# Substitutions in a minibinder against PrtN

The target is the pyocin activator protein PrtN.

Target sequence: MKIDTATALLIKYQTPTPLLTEVAQQYFPHIAERELKGRAARQDLPFPVFKIDKSKKAPYYVHLSALAAWIDKQQKAAENDFSAFS

Starting binder sequence: SEEERRRAYRIFESIAKSFLRASRRARRSARNRQARILLSALIDMLEIVLDIVDKAENVTDEDLRLAARLARILGRNLVRAIKIEADDDDD

A model of the two together, with the target as the first chain:
Amino acid sequence: MKIDTATALLIKYQTPTPLLTEVAQQYFPHIAERELKGRAARQDLPFPVFKIDKSKKAPYYVHLSALAAWIDKQQKAAENDFSAFS
Amino acid sequence: SEEERRRAYRIFESIAKSFLRASRRARRSARNRQARILLSALIDMLEIVLDIVDKAENVTDEDLRLAARLARILGRNLVRAIKIEADDDDD
Repeated sequence: MKIDTATALLIKYQTPTPLLTEVAQQYFPHIAERELKGRAARQDLPFPVFKIDKSKKAPYYVHLSALAAWIDKQQKAAENDFSAFS
Repeated sequence: SEEERRRAYRIFESIAKSFLRASRRARRSARNRQARILLSALIDMLEIVLDIVDKAENVTDEDLRLAARLARILGRNLVRAIKIEADDDDD
């Protein structure tokens, strides 16, 4: 089995809906939690995020399939840039 | 042997299909928002996994180890979703 991004992420996070704060430690370590929550509330992240309820204190979650799609998109863009220089 | 590895992979495929059917059934009847969301995400992952299995050509021992890990994780999350729904319904 070729390691797919989505399956690798599932192994890493052990859930198809990890917390945004856990994901951000890996992919957005430069963004403070308050700013991260602000971006989540505006849907200003490169993948959709969601809450279980409308509570202000409710955490945001990430759909792993959407995160995987975003990662694959970044890899595809880099490959295209590499081919353009070749 | 490669034949034995392919048979084991087919067993994994059968398990994943069973999880997908169970997840879809549970999703249709679930009322709890958290359970419904988890089941939707689980269904998406199961569809990805089954597509990978469908396209597999050569099955290695590493593929089988990965499949076993995925089965455990997928099964655990299906049970979790069912428990979330059941706890809500008991209230």

All structures and binding outcomes here are computational predictions and have not been measured.

(1) The binder takes E to R at position 2, off the interface, and M to S at position 45, where methionine in helix 2 rests against target A6 and L10. If these substitutions were made, binding would probably be severely compromised. No reliable complex emerges, plausibly because serine cannot cover this nonpolar patch. The starting sequence remains the working design.

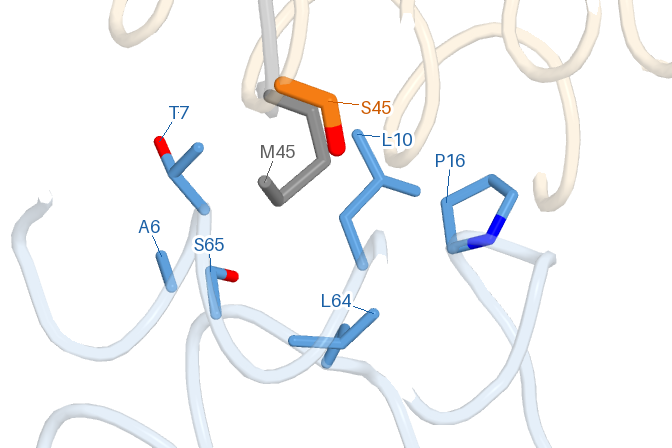
M (gray) to S (orange) at position 45, with target residues including A6 and L10 in blue. Each close-up shows one of several predicted models, with close polar atoms joined by dashes; a bond that most other predictions lack is treated as absent in the text.

(2) This variant combines F to N at position 12, I to S at 37, L to A at 38 and M to F at 45. F12 grazes target M1; the others meet target F50, P16 and A6/L10, respectively. Relative to the working design, the predicted interaction is much weaker. Placement is uncertain, perhaps because helix 2 loses its hydrophobic fit.

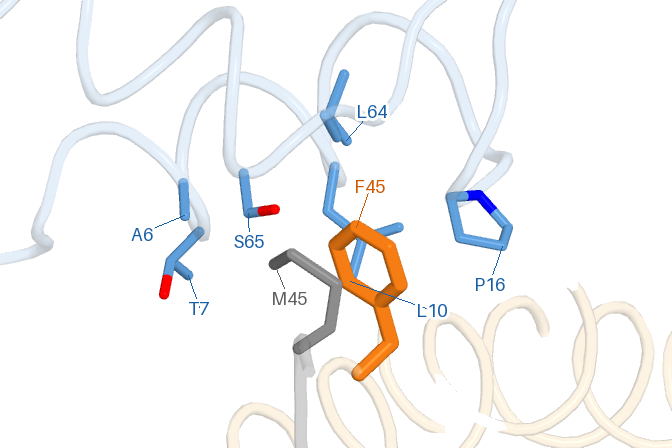
M to F at position 45, near target A6 and L10.

(3) S to D at position 40 and L to K at 42 alter marginal contacts, while I to L at both 48 and 73 alters residues touching target A6 and L10/I11/Q14, respectively. Predicted binding strength seems far lower than for the working design. No clear binding mode appears; new charges or altered branching could be responsible.

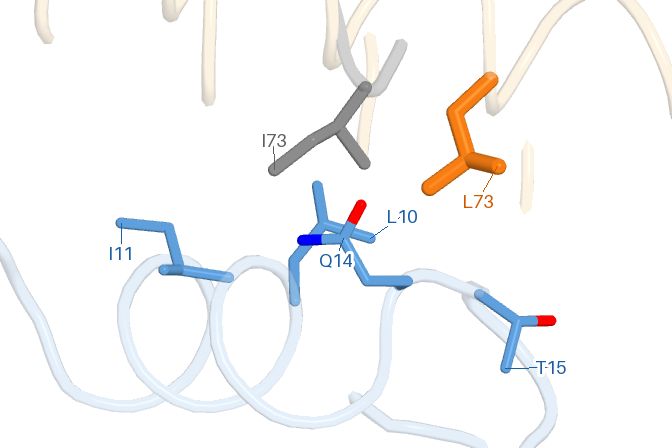
I to L at position 73, near target L10, I11 and Q14.

(4) The substitutions are R to V at position 33, L to A at 42, L to I at 70 and R to L at 76. R33 hydrogen-bonds to the target's K51/I52 backbone and R76 to target Q14, while L70 touches target T7 and I11. There is reason to expect much weaker binding. The complex is unresolved, possibly reflecting lost hydrogen bonds and disturbed packing.

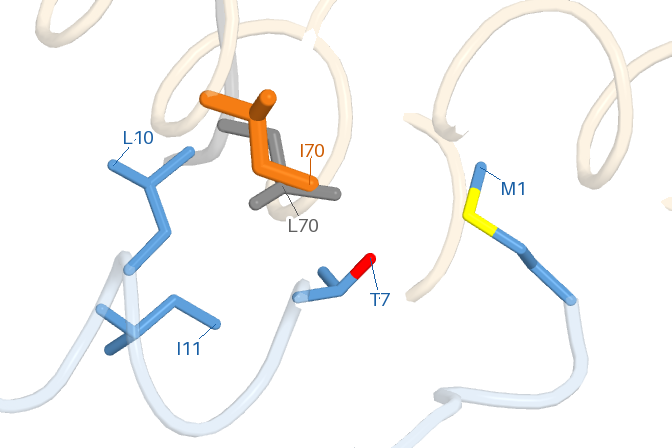
L to I at position 70, near target T7 and I11.

(5) S to G at position 1, off the interface, accompanies R to K at 76, a helix 3 residue bonded to target Q14. If these substitutions were made, binding would probably be about the same. Lysine makes no lasting contact, suggesting that this hydrogen bond is dispensable. Neither substitution is kept.

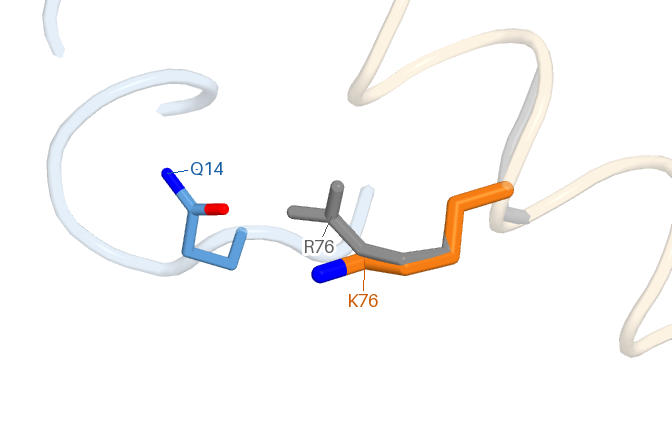
R to K at position 76, near target Q14.

(6) This variant carries R to E at position 33, L to K at 42, D to M at 63 and R to P at 76. R33, D63 and R76 hydrogen-bond to target K51/I52, M1 and Q14, respectively. Relative to the working design, the modelled interaction is far weaker. The binder finds no definite position; proline may distort helix 3, compounding the loss of polar contacts.

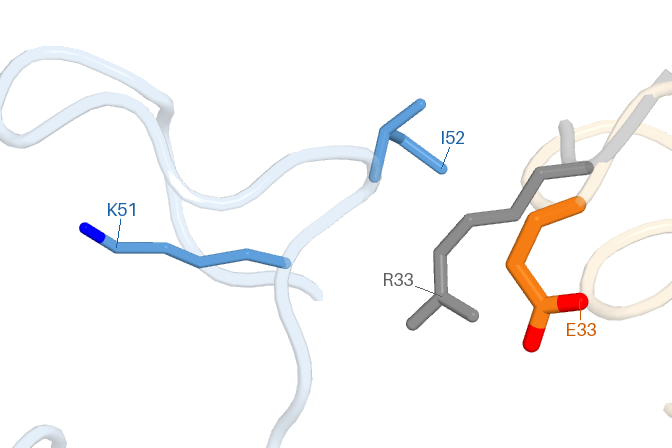
R to E at position 33, overlaid on the working design's pose near target K51 and I52.

(7) Q to H at position 34 changes a contact with target I52, while S to A at 14, D to N at 61 and R to Q at 72 lie outside the interface. Computed binding strength seems far below that of the working design. No dependable complex results, which the original contacts do not explain.

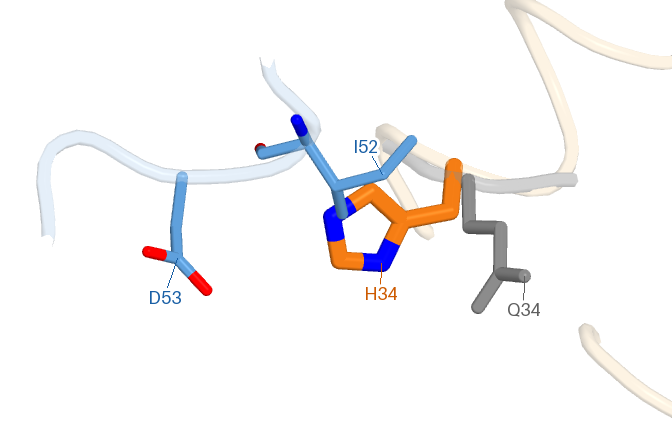
Q to H at position 34, overlaid on the working design's pose near target I52 and D53.

(8) Y to P at position 9 and D to S at 63 replace contacts with target M1. I to T at 48 and I to M at 73 replace contacts with target A6 and L10/I11/Q14. There is reason to expect a large loss of binding. The arrangement is uncertain, and proline in helix 1 is one plausible cause.

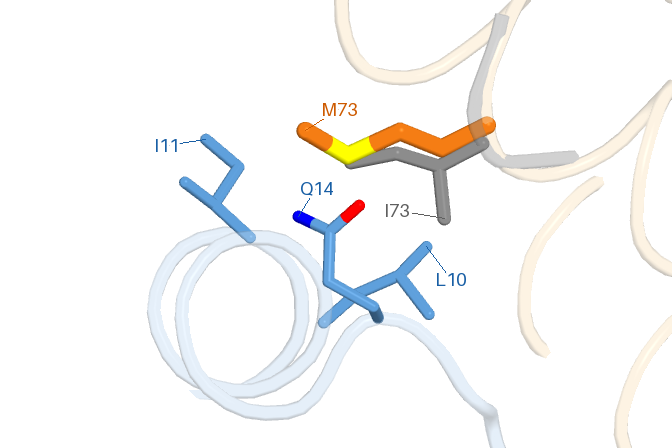
I to M at position 73, overlaid on the working design's pose near target L10, I11 and Q14.

(9) Q to H at position 34, against target I52, joins I to Q at binder position 52, against target M1 and D4. G to K at 75 and A to G at 81 lie off the interface. If all four were made, binding would probably improve. H34 keeps its contact, Q52 hydrogen-bonds to target T7 and the K2 backbone, and M45 reaches target L64. An amide may suit this partly polar site, although its effect is not isolated. This becomes the working design.

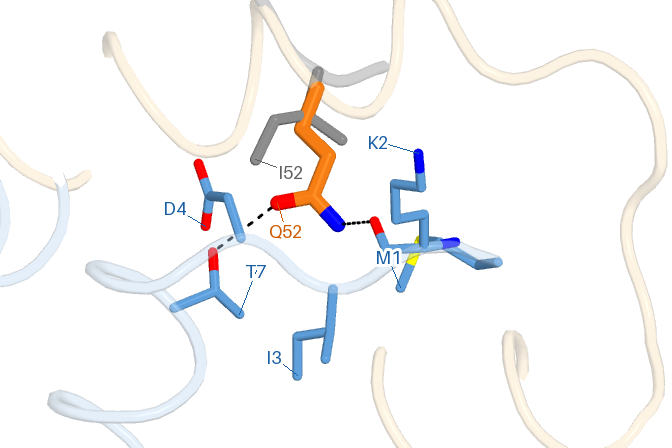
I to Q at position 52, near target M1, K2 and T7.

(10) In helix 2, A to K at position 41 and I to L at 48 change residues touching target P16 and A6. Relative to the working design, the predicted interaction is much weaker. K41 meets target P16, T17 and H63, L48 shifts to target D4, and Q52 loses its backbone bond. The long lysine may displace the helix.

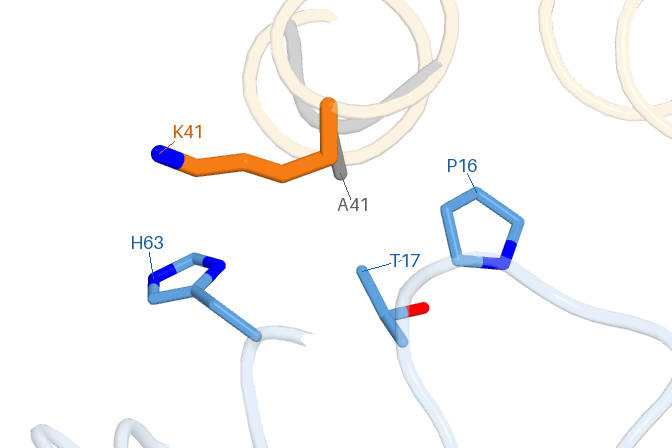
A to K at position 41, near target P16, T17 and H63.

(11) The substitutions are D to H at position 44, I to G at 48, L to Y at 66 and I to L at 73. D44 grazes target S65; the others contact target A6, I3 and L10/I11/Q14, respectively. Modelled binding strength seems far lower than for the working design. No convincing complex forms, perhaps because glycine removes packing and loosens helix 2.

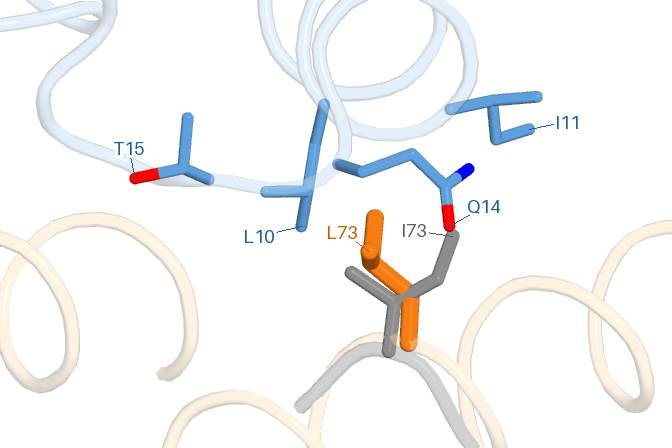
I to L at position 73, overlaid on the working design's pose near target L10, I11 and Q14.

(12) R to W at position 33 replaces hydrogen bonds to the target's K51/I52 backbone, and I to R at 48 replaces a contact with target A6. There is reason to expect stronger binding. W33 lies against target K51 and I52, while R48 keeps the A6 contact and forms a salt bridge with target D4. The backbone bond from Q52 moves to target D4. Aromatic packing and charge pairing may both help, and both substitutions are carried forward.

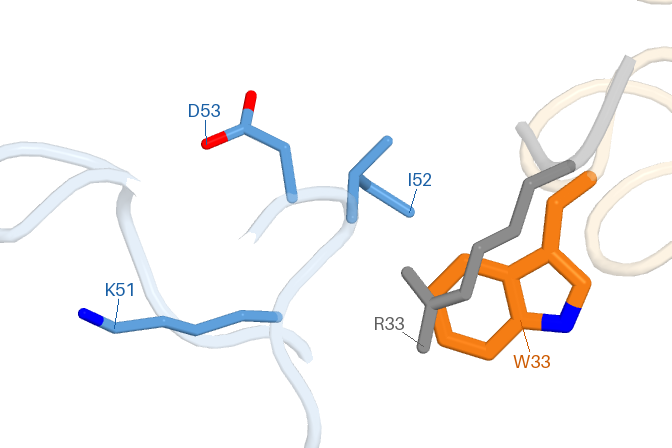
R to W at position 33, near target K51 and I52.

(13) A to Y at position 41, facing target P16, accompanies Q to K at 52, which hydrogen-bonds to target D4 and T7. If these substitutions were made, binding would probably be badly impaired. The binder cannot be placed reliably; tyrosine may be too bulky, and lysine cannot accept hydrogen bonds as glutamine does.

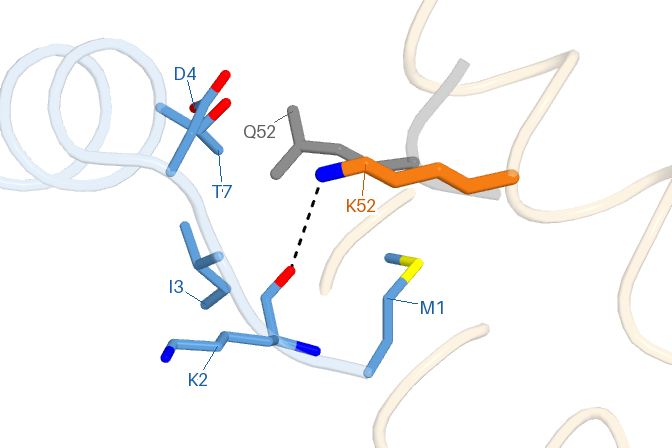
Q to K at position 52, near target D4 and T7.

(14) S to G at position 1 and D to E at 89 affect residues without lasting target contacts. Relative to the working design, the predicted interaction is neither stronger nor weaker. Both positions stay off the interface, which likely explains this, and neither substitution is kept.

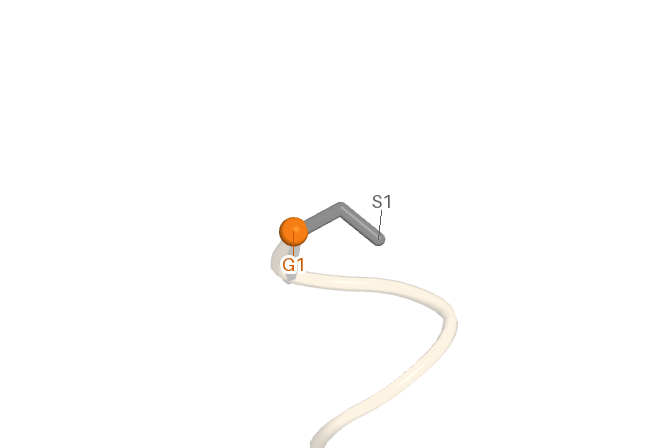
S to G at position 1, with no target residue nearby.

(15) Y to F at position 9 and L to I at 66 alter contacts with target M1 and M1/I3/I11, respectively. R to K at 24 and L to I at 46 lie off the interface. Predicted binding strength seems higher than for the working design. F9 and I66 still touch target M1, now joined by binder A56, although I66 loses target I11. A closer fit around M1 may contribute, but no substitution can be singled out. All four are retained.

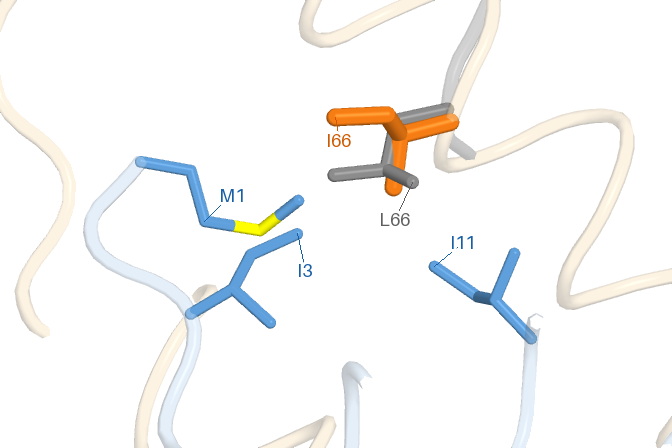
L to I at position 66, near target M1, I3 and I11.

(16) In helix 3, L to F at position 70 changes a contact with target T7 and I11, and R to P at 80 a glancing one with target T15. There is reason to expect far weaker binding. F70 moves to target L10, while L38 and N77 lose their packing against target P16. The larger ring or the proline may shift the interface.

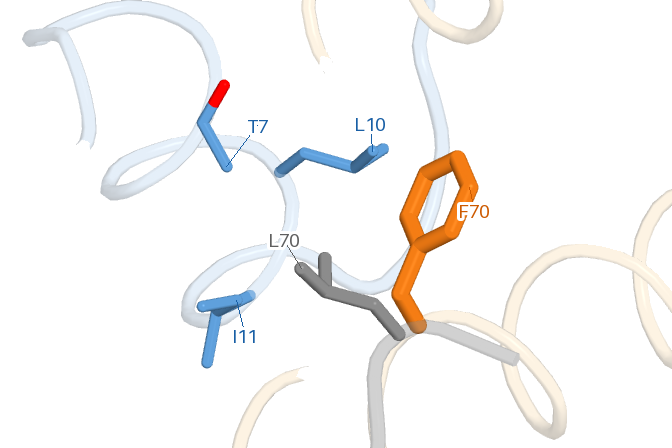
L to F at position 70, near target T7, L10 and I11.

(17) W to A at position 33 and H to Q at 34 alter contacts with target I52. R to N at 48 and Q to L at 52 alter polar partners of target D4. If these substitutions were made, binding would probably be compromised. A33 loses contact, N48 hydrogen-bonds to target D4 and T7 without a salt bridge, and L52 offers only packing. Any of these could account for the decline.

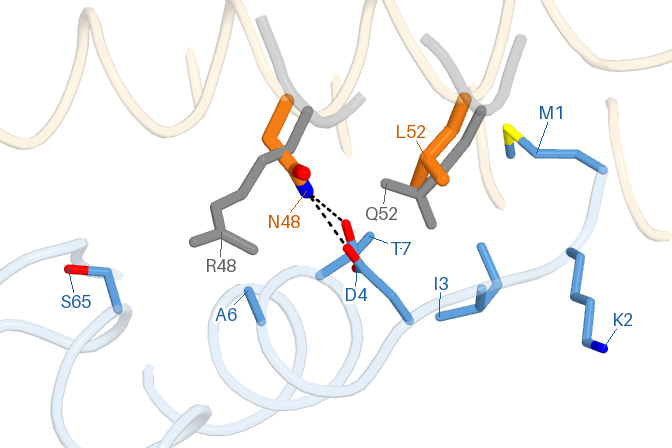
Q to L at position 52 and R to N at 48, near target D4 and T7.

(18) R to F at position 48 replaces the salt bridge partner of target D4, and I to F at 73 changes the contact with target L10, I11 and Q14. Relative to the working design, the computed interaction is much weaker. No settled arrangement emerges, plausibly through lost charge pairing and crowding by the rings.

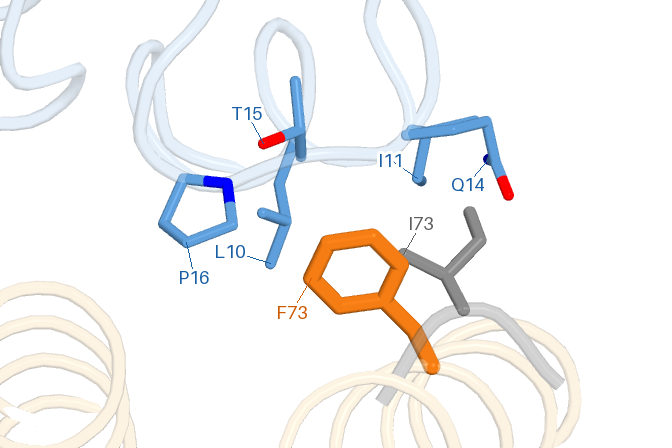
I to F at position 73, near target L10, I11 and Q14.

(19) This variant combines L to I at position 38, I to E at 66, R to E at 76 and R to H at 80. The old residues touch target P16, M1/I3, Q14 and, lightly, T15. Predicted binding strength seems lower than for the working design. All four contacts fade or vanish, and glutamate probably suits the nonpolar M1/I3 patch poorly.

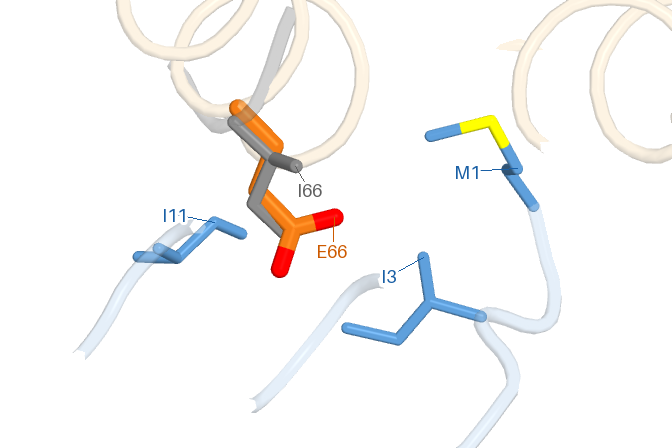
I to E at position 66, near target M1 and I3.

Variant 15 is the best design overall and includes the substitutions from variants 9 and 12. Its interface is modelled with confidence, and it is predicted to bind far better than the starting design.

Final binder sequence: SEEERRRAFRIFESIAKSFLRASKRARRSARNWHARILLSALIDMIERVLDQVDKAENVTDEDLRIAARLARILKRNLVRGIKIEADDDDD

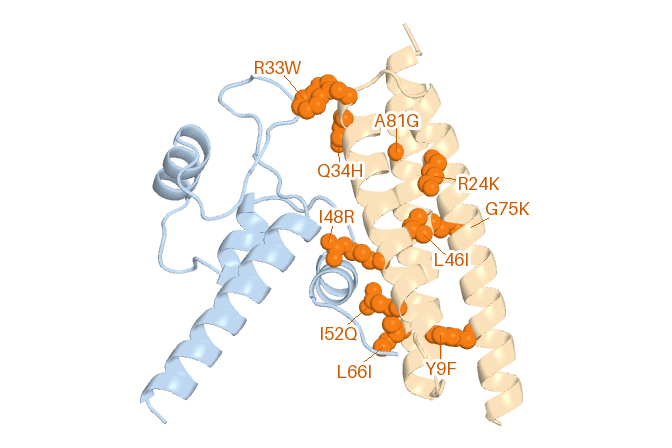
The final complex, with the target pale blue, the binder pale orange and substituted side chains as orange spheres.

The predictions favor an aliphatic center on the binder: M45, L70 and I73 against the target helix spanning A6 to I11, I37 against target F50, and L38 and a small A41 against target P16. Around it they favor a positive R48 for target D4, an amide at 52 for target T7 and the nearby backbone, and an aromatic W33 beside target I52. Nonpolar F9 and I66 pack around target M1, while D63 and N77 hydrogen-bond to the target backbone at M1 and Q14.

The predictions disfavor bulk at 41, replacement of M45, L70 or I73, negative charge at 66, loss of the polar pairings at 48 and 52, and proline within helices. Because substitutions were made in groups, each of these preferences is an inference.